Minibinder variants against a Knr4/Smi1-like domain-containing protein from Cardiobacterium valvarum

Target sequence: MLNLTTLPIEYHEQDSRKQLYRATAAQIAACEEALHFHFENDYKNLLLQYGEGTIAYCIRTYSPEKIRREQSEWLARISEYWFWDDGADILSKAQVQASICLADTFNGDEIIYRDGHYYILPRDSETIYPVGDTFTTVADWLMTSGVIYEPIPANEWTFTPFTSKRDEEDA

Starting binder: LSRYDRPEEEPKFTEEEKVRARTLIRKIIKQLQKRYGGKMDGDDFGDLAINLSPYRSGNKIERLEEILEELEQ

Predicted structure:
Amino acid sequence: MLNLTTLPIEYHEQDSRKQLYRATAAQIAACEEALHFHFENDYKNLLLQYGEGTIAYCIRTYSPEKIRREQSEWLARISEYWFWDDGADILSKAQVQASICLADTFNGDEIIYRDGHYYILPRDSETIYPVGDTFTTVADWLMTSGVIYEPIPANEWTFTPFTSKRDEEDA
Amino acid sequence: LSRYDRPEEEPKFTEEEKVRARTLIRKIIKQLQKRYGGKMDGDDFGDLAINLSPYRSGNKIERLEEILEELEQ
């Protein structure tokens, strides 16, 4: 059974810092206030314990600052380039526009949160997937359901912290 | 704009083949992230995954398998 609190950490081979980029409670609260929502508890704890990075080499977790900073650009993009007409019985376009984009996959599937429920906006289809009420159920669905990815073996259920180009980049 | 121009094509890929392609791309990204993660960020890896996609590159599953085999050596 997937437990997001016990993910083994795998650093990149050339990661000189070997550290986590955890969110602070203040950053989480600021994001919640700015966007007028509350993080679901599993995702909040993931941000506090692990921070931004990659689960199983396919699921990207976003920092509170990235979520807050990029929400308006995301809304503009999906409003102009709308793909999910076959998902209207699951969420209308207006309901998606009232959602928060919290994470994605490297395939470009976007993970959104609205009113206590998670959904996926897939890159490769026009439907919307309802995927549960906790981020643990979202990650379990992505890693075991076979819908997006073939089931991912348990030895690859790891966390790799999001490294940016920050090492020695101040030129 | 590279963000997902997704016209329905004639059936060149079954749903199972699409899942297989995405899985191969994940494994390719795993290998590259292990080697280059300190020099590339998550957006860079997202861009790589999109550019490997059958929609963008014309890659066949066999080509993705070849790339992965080369990376796993």
């Amino acid at each position: 059974m997937l437990n997001l609190t016990t993910l083994p950490i795998e650093y990149h081979e050339q990661d000189s810092r070997k550290q986590l980029y955890r969110a602070t409670a203040a950053q989480i609260a600021a994001c919640e206030e700015a966007l007028h929502f509350h993080f679901e508890n599993d995702y909040k704890n993931l941000l506090l314990q692990y921070g931004e990075g990659t689960i199983a080499y396919c699921i990207r977790t976003y920092s509170p600052e990235k979520i807050r900073r990029e929400q308006s650009e995301w809304l503009a993009r999906i409003s102009e380039y709308w793909f999910w007409d076959d998902g209207a019985d699951i969420l209308s376009k207006a309901q998606v526009q009232a959602s928060i984009c919290l994470a994605d996959t490297f395939n470009g599937d976007e993970i959104i949160y609205r009113d206590g429920h998670y959904y996926i906006l897939p890159r490769d289809s026009e439907t919307i997937y309802p995927v549960g009420d906790t981020f643990t159920t979202v990650a379990d669905w992505l890693m075991t359901s076979g819908v997006i990815y073939e089931p991912i073996p348990a030895n690859e259920w790891t966390f790799t912290p999001f490294t940016s180009k920050r090492d020695e980049e101040d030129a | 704009l590279s963000r997902y121009d997704r016209p329905e094509e004639e059936p060149k890929f079954t749903e199972e083949e699409k899942v297989r392609a995405r899985t191969l791309i994940r494994k390719i990204i795993k290998q590259l992230q292990k080697r280059y993660g300190g020099k590339m960020d998550g957006d860079d890896f997202g861009d790589l995954a999109i550019n490997l996609s059958p929609y963008r590159s014309g890659n066949k599953i066999e080509r993705l398998e070849e790339i992965l085999e080369e990376l796993e050596q």

All structures and binding outcomes described here were predicted by computation, and none was measured.

Variant 1. Proline was put in place of Arg35, a second-helix residue that only grazed the target's Glu13 and Gln14. The substitution was predicted to weaken binding severely, and the starting design remained the reference. The variant could not be placed on the target with confidence. Proline lacks the backbone NH that a helix needs, so it probably disturbed the helix carrying much of the interface.

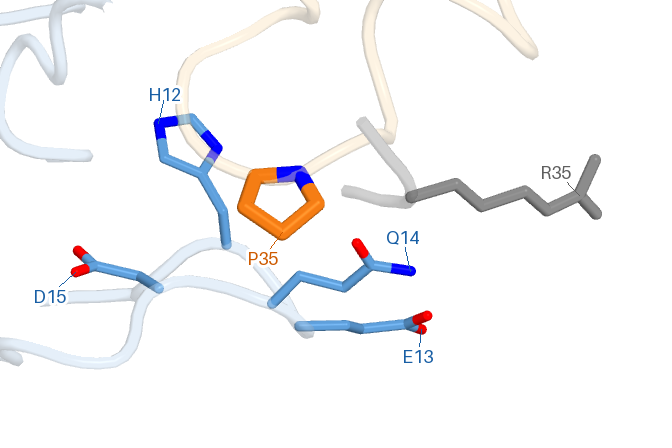
Proline in place of Arg35 near target Glu13 and Gln14, with the variant laid onto the earlier design's pose (old side chain gray, new one orange, target residues blue). Dashes in these pictures mark polar contacts in a single prediction; the description keeps to bonds found in a majority of the models.

Variant 2. Leucine went in place of Arg3, tryptophan in place of Tyr4 and glutamate in place of Lys34. In the N-terminal loop, Arg3 had paired with target Glu110 while lying near the like-charged Arg77, and Tyr4 had rested on target Phe83. Lys34, in the second helix, had shared a backbone hydrogen bond with target Glu13. Predicted binding hardly moved, and the reference stood. Trp4 lay against target Arg77, Leu3 and Glu34 made only glancing contacts, and binder Lys30 lost its salt bridge to target Glu156. Either the lost contacts mattered little or the new packing offset them.

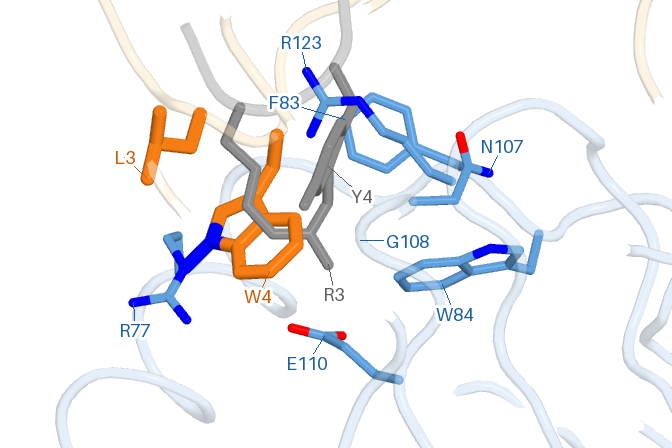
Tryptophan in place of Tyr4 and leucine in place of Arg3, with target Arg77, Phe83, Glu110 and Arg123.

Variant 3. This variant carried histidine in place of Tyr4, lysine in place of Arg6 and methionine in place of Ile50. Both loop residues had touched target Phe83, and Arg6 had also hydrogen-bonded to the target backbone at Pro122, Arg123 and Ser125. Ile50, in the third helix, had brushed target Arg123. By the score the variant was level with the reference, which was kept. His4 and Lys6 held no steady contact, while Met50 lay against target Asn107 and Arg123. The loop's contacts seemed dispensable, unless methionine compensated for them.

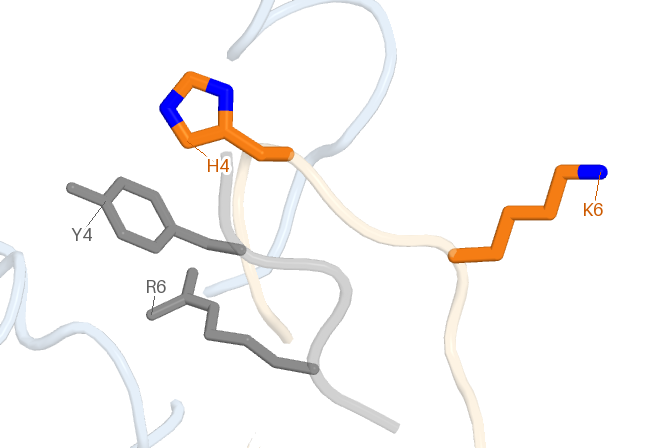
Lysine in place of Arg6 and histidine in place of Tyr4, with the old binder laid onto the new pose and no target residue close enough to draw.

Variant 4. Tyrosine was placed at Gly46, a third-helix position in only faint contact with target Phe106. This was predicted to strengthen binding, and the variant became the reference. The ring packed against target Arg60, Asp104, Phe106 and Gly108. A side chain here probably covered surface that glycine had left bare, and removing glycine may also have steadied the helix.

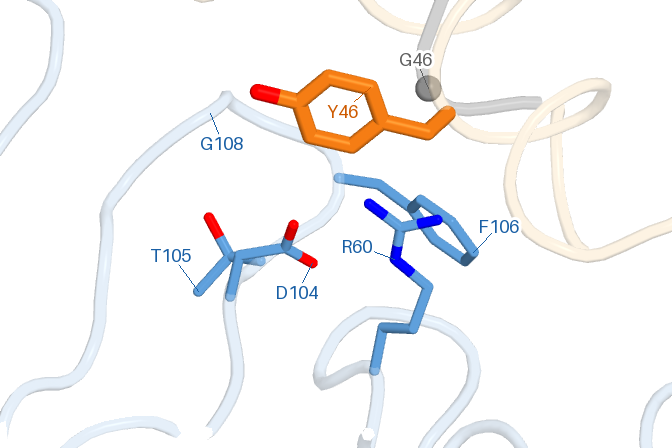
Tyrosine in place of Gly46, with target Arg60, Asp104, Phe106 and Gly108.

Variant 5. The third helix received methionine in place of Phe45, lysine in place of Tyr46 and aspartate in place of Ser53. Phe45 and Tyr46 had both leaned on target Phe106, and Ser53 had hydrogen-bonded to target Arg123. The result was neither superior nor inferior by the score, so the reference was unchanged. Met45 touched target Phe106 and Phe162, and Lys46 still reached Phe106. Lys46 formed a salt bridge with target Asp104 but sat near Arg60; Asp53 formed one with target Arg123 but sat near Asp124. On this surface of mixed charge, attraction and repulsion may have cancelled.

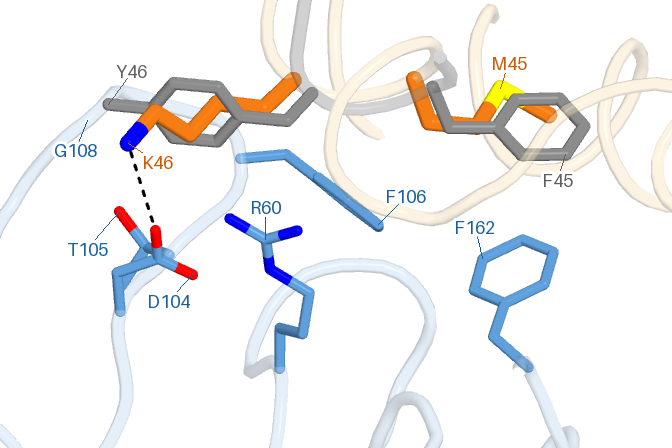
Lysine in place of Tyr46 and methionine in place of Phe45, with target Arg60, Asp104, Phe106 and Phe162.

Variant 6. Alanine went in place of Tyr46, valine in place of Pro54 and methionine in place of Asn59. Tyr46 had covered the patch around target Phe106, whereas Pro54 in the third helix and Asn59 in the following loop had no steady partners. The variant was superior by the score, and all three substitutions were carried forward. Ala46 still touched target Arg60 and Phe106, Val54 packed against target Arg123, and Met59 stayed off the interface. Binder Gly42 gained a backbone hydrogen bond with target Thr163. A large ring at position 46 was apparently unnecessary. Removing a helical proline may have helped, though no substitution was isolated.

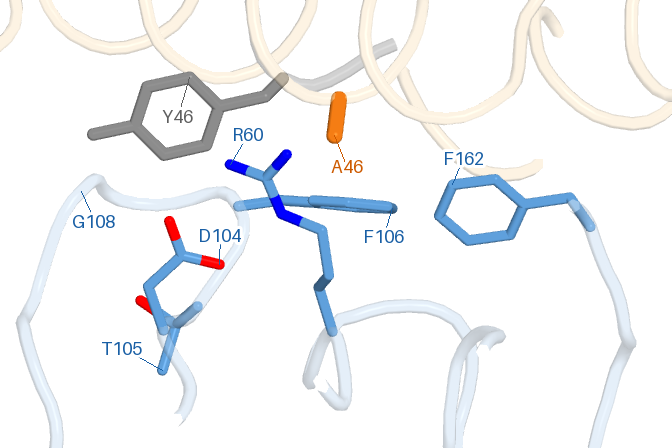
Alanine in place of Tyr46, with target Arg60, Asp104 and Phe106.

Variant 7. The substitutions were lysine in place of Pro11, leucine in place of Lys39 and glutamate in place of Asn51, in the first, second and third helices respectively. Only Lys39 had held a steady contact, with target Gln14. Binding was predicted to weaken, and the variant was dropped. None of the new residues engaged the target. Binder Glu10 gained a salt bridge to target Arg123, but binder Arg3 lost its bridge to target Glu110 and Gly42 its bond to target Thr163. These scattered shifts did not identify a cause.

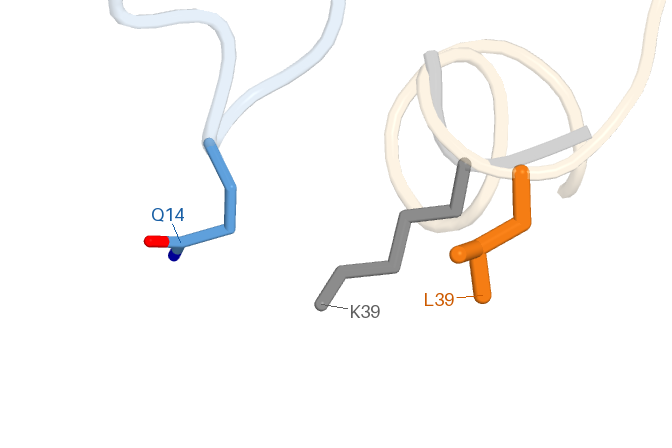
Leucine in place of Lys39, with target Gln14.

Variant 8. Leucine in place of Lys39 was combined with glutamine in place of Lys27 and lysine in place of Arg63. Lys39 had lain against target Gln14, while Lys27 in the second helix and Arg63 in the fourth had no lasting contacts. Predicted binding was essentially unchanged, as was the reference. Leu39 took over the Gln14 contact, and the other two stayed clear of the target. That contact apparently needed no positive charge.

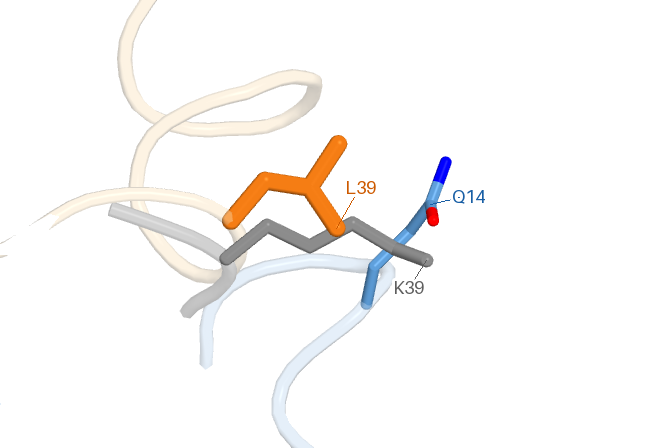
Leucine in place of Lys39, shown beside target Gln14.

Variant 9. Phenylalanine went in place of Val19, asparagine in place of Arg20 and serine in place of Ile50. In the second helix, Val19 had packed against target Tyr149 and Glu150, and Arg20 had formed a salt bridge with Glu150. Ile50 had rested on target Phe106 and Gly108. The variant was far inferior by the score and was discarded. Phe19 extended to target Gly146 and Ile148, but Asn20 made no steady contact and Ser50 scarcely reached Phe106. Binder Asp47 also lost its bridge to target Arg60. Lost charge pairs, thinner nonpolar cover and crowding by the new ring could each have contributed.

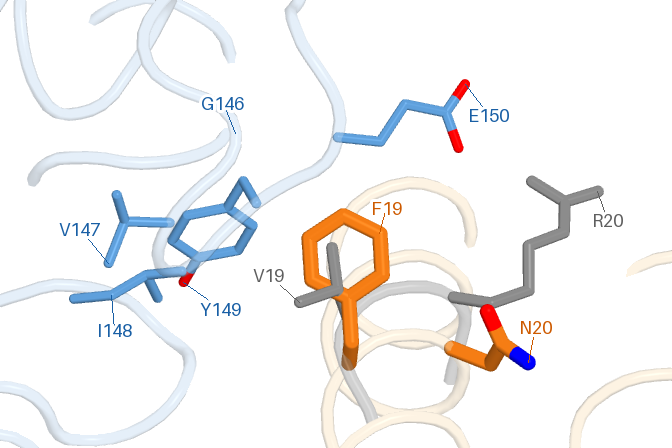
Phenylalanine in place of Val19 and asparagine in place of Arg20, with target Gly146, Ile148, Tyr149 and Glu150.

Variant 10. This variant had glutamine in place of Lys27, methionine in place of Gln33 and phenylalanine in place of Ala46. Lys27 had been free of the target, Gln33 in the second helix had touched target His12, and Ala46 had met target Arg60 and Phe106. The score showed no real difference, and the reference was retained. Gln27 remained free, Met33 added target Thr54, Tyr57 and Phe106, and Phe46 added target Thr54 and Phe162. Binder Asp43, however, lost its salt bridge to target Arg60, which may have offset the broader packing.

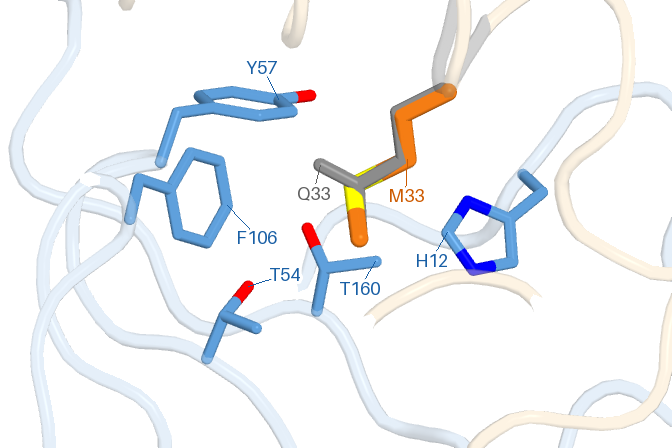
Methionine in place of Gln33, with target His12, Thr54, Tyr57 and Phe106.

Variant 11. Alanine was put in place of Ser57, a third-helix residue that just skimmed target Arg123. The substitution was predicted to leave binding about the same and was not adopted. Ala57 made equally faint contact, suggesting that the hydroxyl had contributed little.

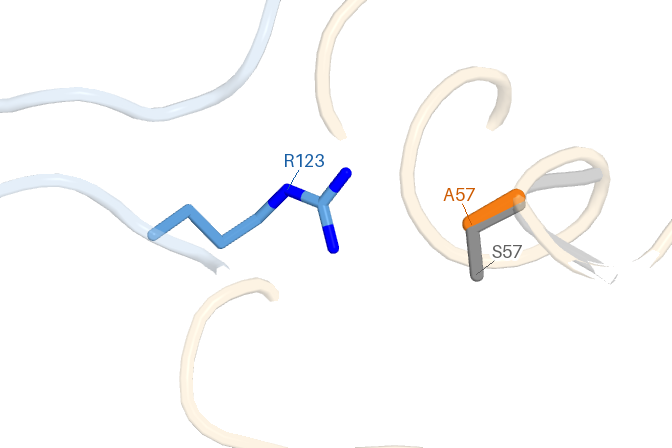
Alanine in place of Ser57, with target Arg123.

Variant 12. Tryptophan went in place of Asp41, in the loop between the second and third helices. The aspartate had touched target Ser164 and hydrogen-bonded to the backbone of Lys165. A weakening of binding was predicted, so the reference stayed. Trp41 lay against target Thr163, Lys165 and Glu168 without that hydrogen bond, and binder Ser53 lost its bond to the backbone of target Phe106. Bulk seemed a poor exchange for a small polar group along this largely polar stretch.

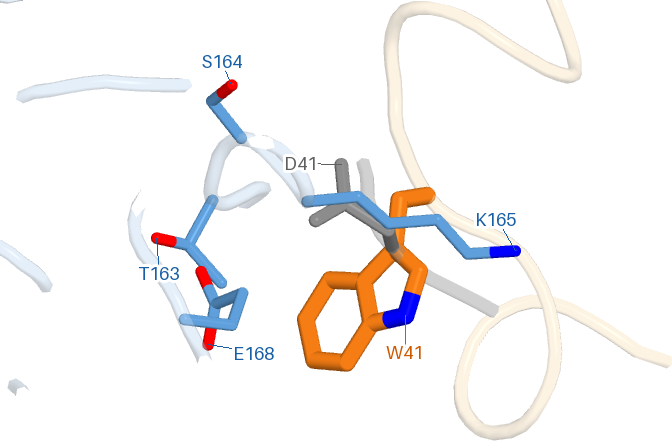
Tryptophan in place of Asp41, with target Thr163, Ser164, Lys165 and Glu168.

Variant 13. The binder received lysine in place of Arg20, isoleucine in place of Asp41 and serine in place of Ala46. Arg20 had paired with target Glu150, Asp41 had bonded to the backbone of target Lys165, and Ala46 had touched target Arg60 and Phe106. Together the substitutions were predicted to weaken binding greatly, and none was kept. Lys20 barely reached Glu150 despite its charge, Ile41 only packed against target Arg166, and Ser46 retained Phe106 alone. Binder Arg3 also lost its bridges to target Asp104 and Glu110. Losing polar links at several sites was a plausible cause, but their shares could not be separated.

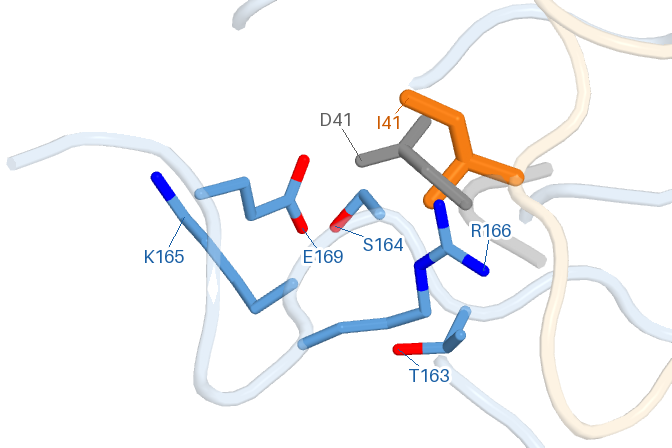
Isoleucine in place of Asp41, with target Ser164, Lys165 and Arg166.

Variant 14. Histidine went in place of Arg26, tyrosine in place of Asp47 and valine in place of Ile50. From the second helix, Arg26 had packed among target Cys58, Tyr149 and Ile152, bonded to the Ala56 backbone and paired with Glu156. Asp47 had paired with target Arg60, and Ile50 had lain on target Phe106 and Gly108. The variant proved inferior by the score and was set aside. His26 kept the packing but neither polar link, Tyr47 found no steady partner, and Val50 touched target Arg123 instead. The two missing salt bridges probably contributed, as histidine is shorter than arginine and usually neutral, and tyrosine is uncharged.

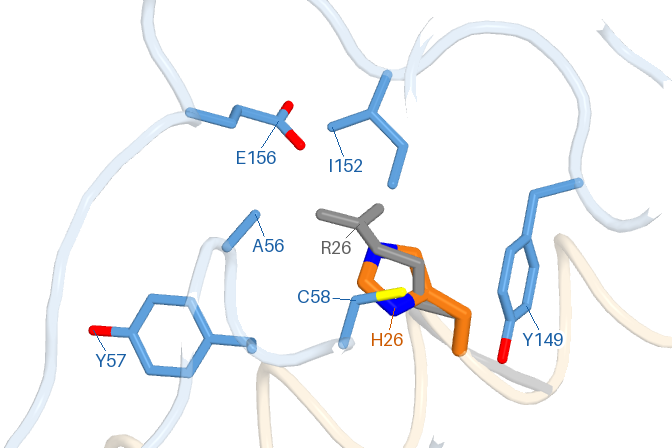
Histidine in place of Arg26, with target Ala56, Cys58, Tyr149, Ile152 and Glu156.

Variant 15. Lysine was put in place of both Pro11 and the second-helix Ala21, with leucine in place of Lys39. The first two had no steady contacts, and Lys39 had touched target Gln14. The combination was predicted to strengthen binding and became the reference. Leu39 kept the Gln14 contact, and neither new lysine engaged the target. Salt bridges appeared from binder Arg6 to target Glu126 and from binder Glu10 to target Arg123, although the latter had also formed in variant 7. That variant differed only in having Glu51 and lacking Lys21, so a more positive binder may have suited this acidic target. Direct contacts did not settle the matter.

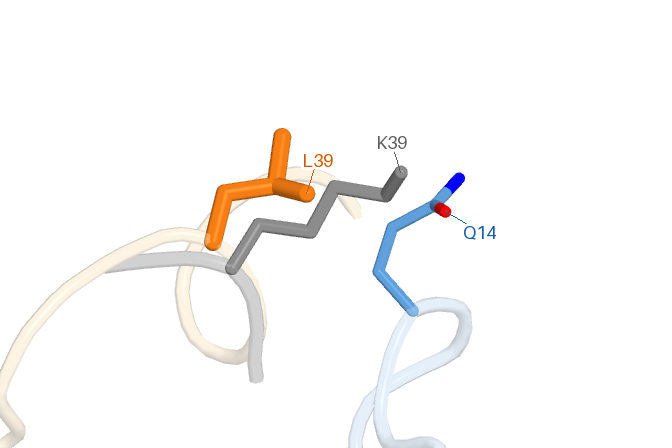
Leucine in place of Lys39, drawn with target Gln14.

Variant 16. Asparagine went in place of Asp41, which in this reference hydrogen-bonded to target Ser164. The variant was on a par with the reference by the score and did not replace it. Asn41 bonded to the backbone of target Ser164 and Lys165 and packed against Arg166. Taken with the tryptophan and isoleucine variants, this suggested that compact size and hydrogen bonding mattered more here than charge.

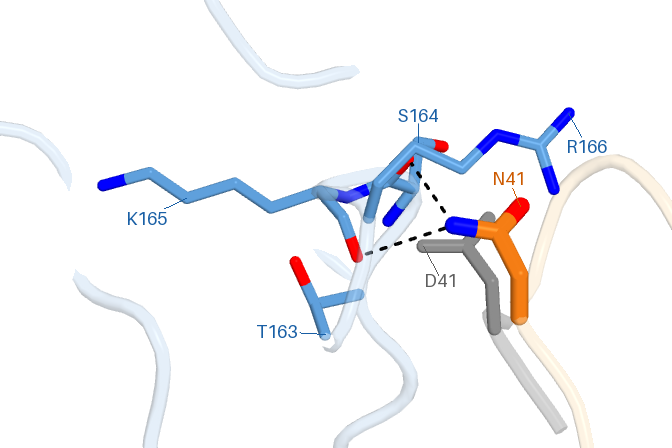
Asparagine in place of Asp41, with target Ser164, Lys165 and Arg166.

The best design was variant 15, which was far superior to the start by the score and had a confidently predicted interface. It carried Lys11, Lys21, Leu39, Ala46, Val54 and Met59.

Final binder: LSRYDRPEEEKKFTEEEKVRKRTLIRKIIKQLQKRYGGLMDGDDFADLAINLSVYRSGMKIERLEEILEELEQ

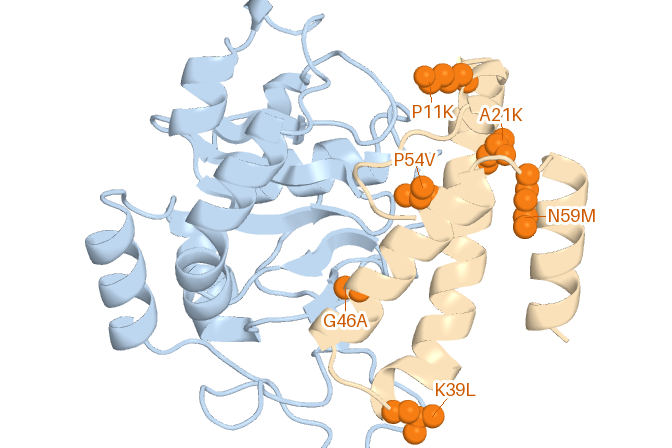
The whole final complex, with the target pale blue, the binder pale orange and the side chains that differ from the start as orange spheres.

The predictions favored an interface carried by the binder's second and third helices. In the second, long positive side chains met the target's acids: Arg20 with Glu150, Arg22 with Asp124, and Arg26 and Lys30 with Glu156. Binder Val19, Arg22 and Arg26 also packed around target Tyr149. Variants that replaced Arg20 or Arg26 all fared worse, though always alongside other substitutions, and Arg22 and Lys30 were never varied.

Target Phe106 was covered by the binder's nonpolar Ile29, Phe45, Ala46, Ala49 and Ile50. Position 46 did better with a side chain than with glycine, and alanine sufficed. Beside this patch, binder Asp43 and Asp47 supplied negative charge for target Arg60, Val54 lay against target Arg123, and position 41 suited aspartate or asparagine. The binder's N-terminal loop and positions 27, 33 and 57 appeared more tolerant.

The predictions argued against proline within the second helix and a bulky nonpolar residue at position 41. Less certainly, because these came in combinations, they also disfavored serine at position 46, smaller side chains at position 50, and giving up the salt bridges at positions 20, 26 and 47.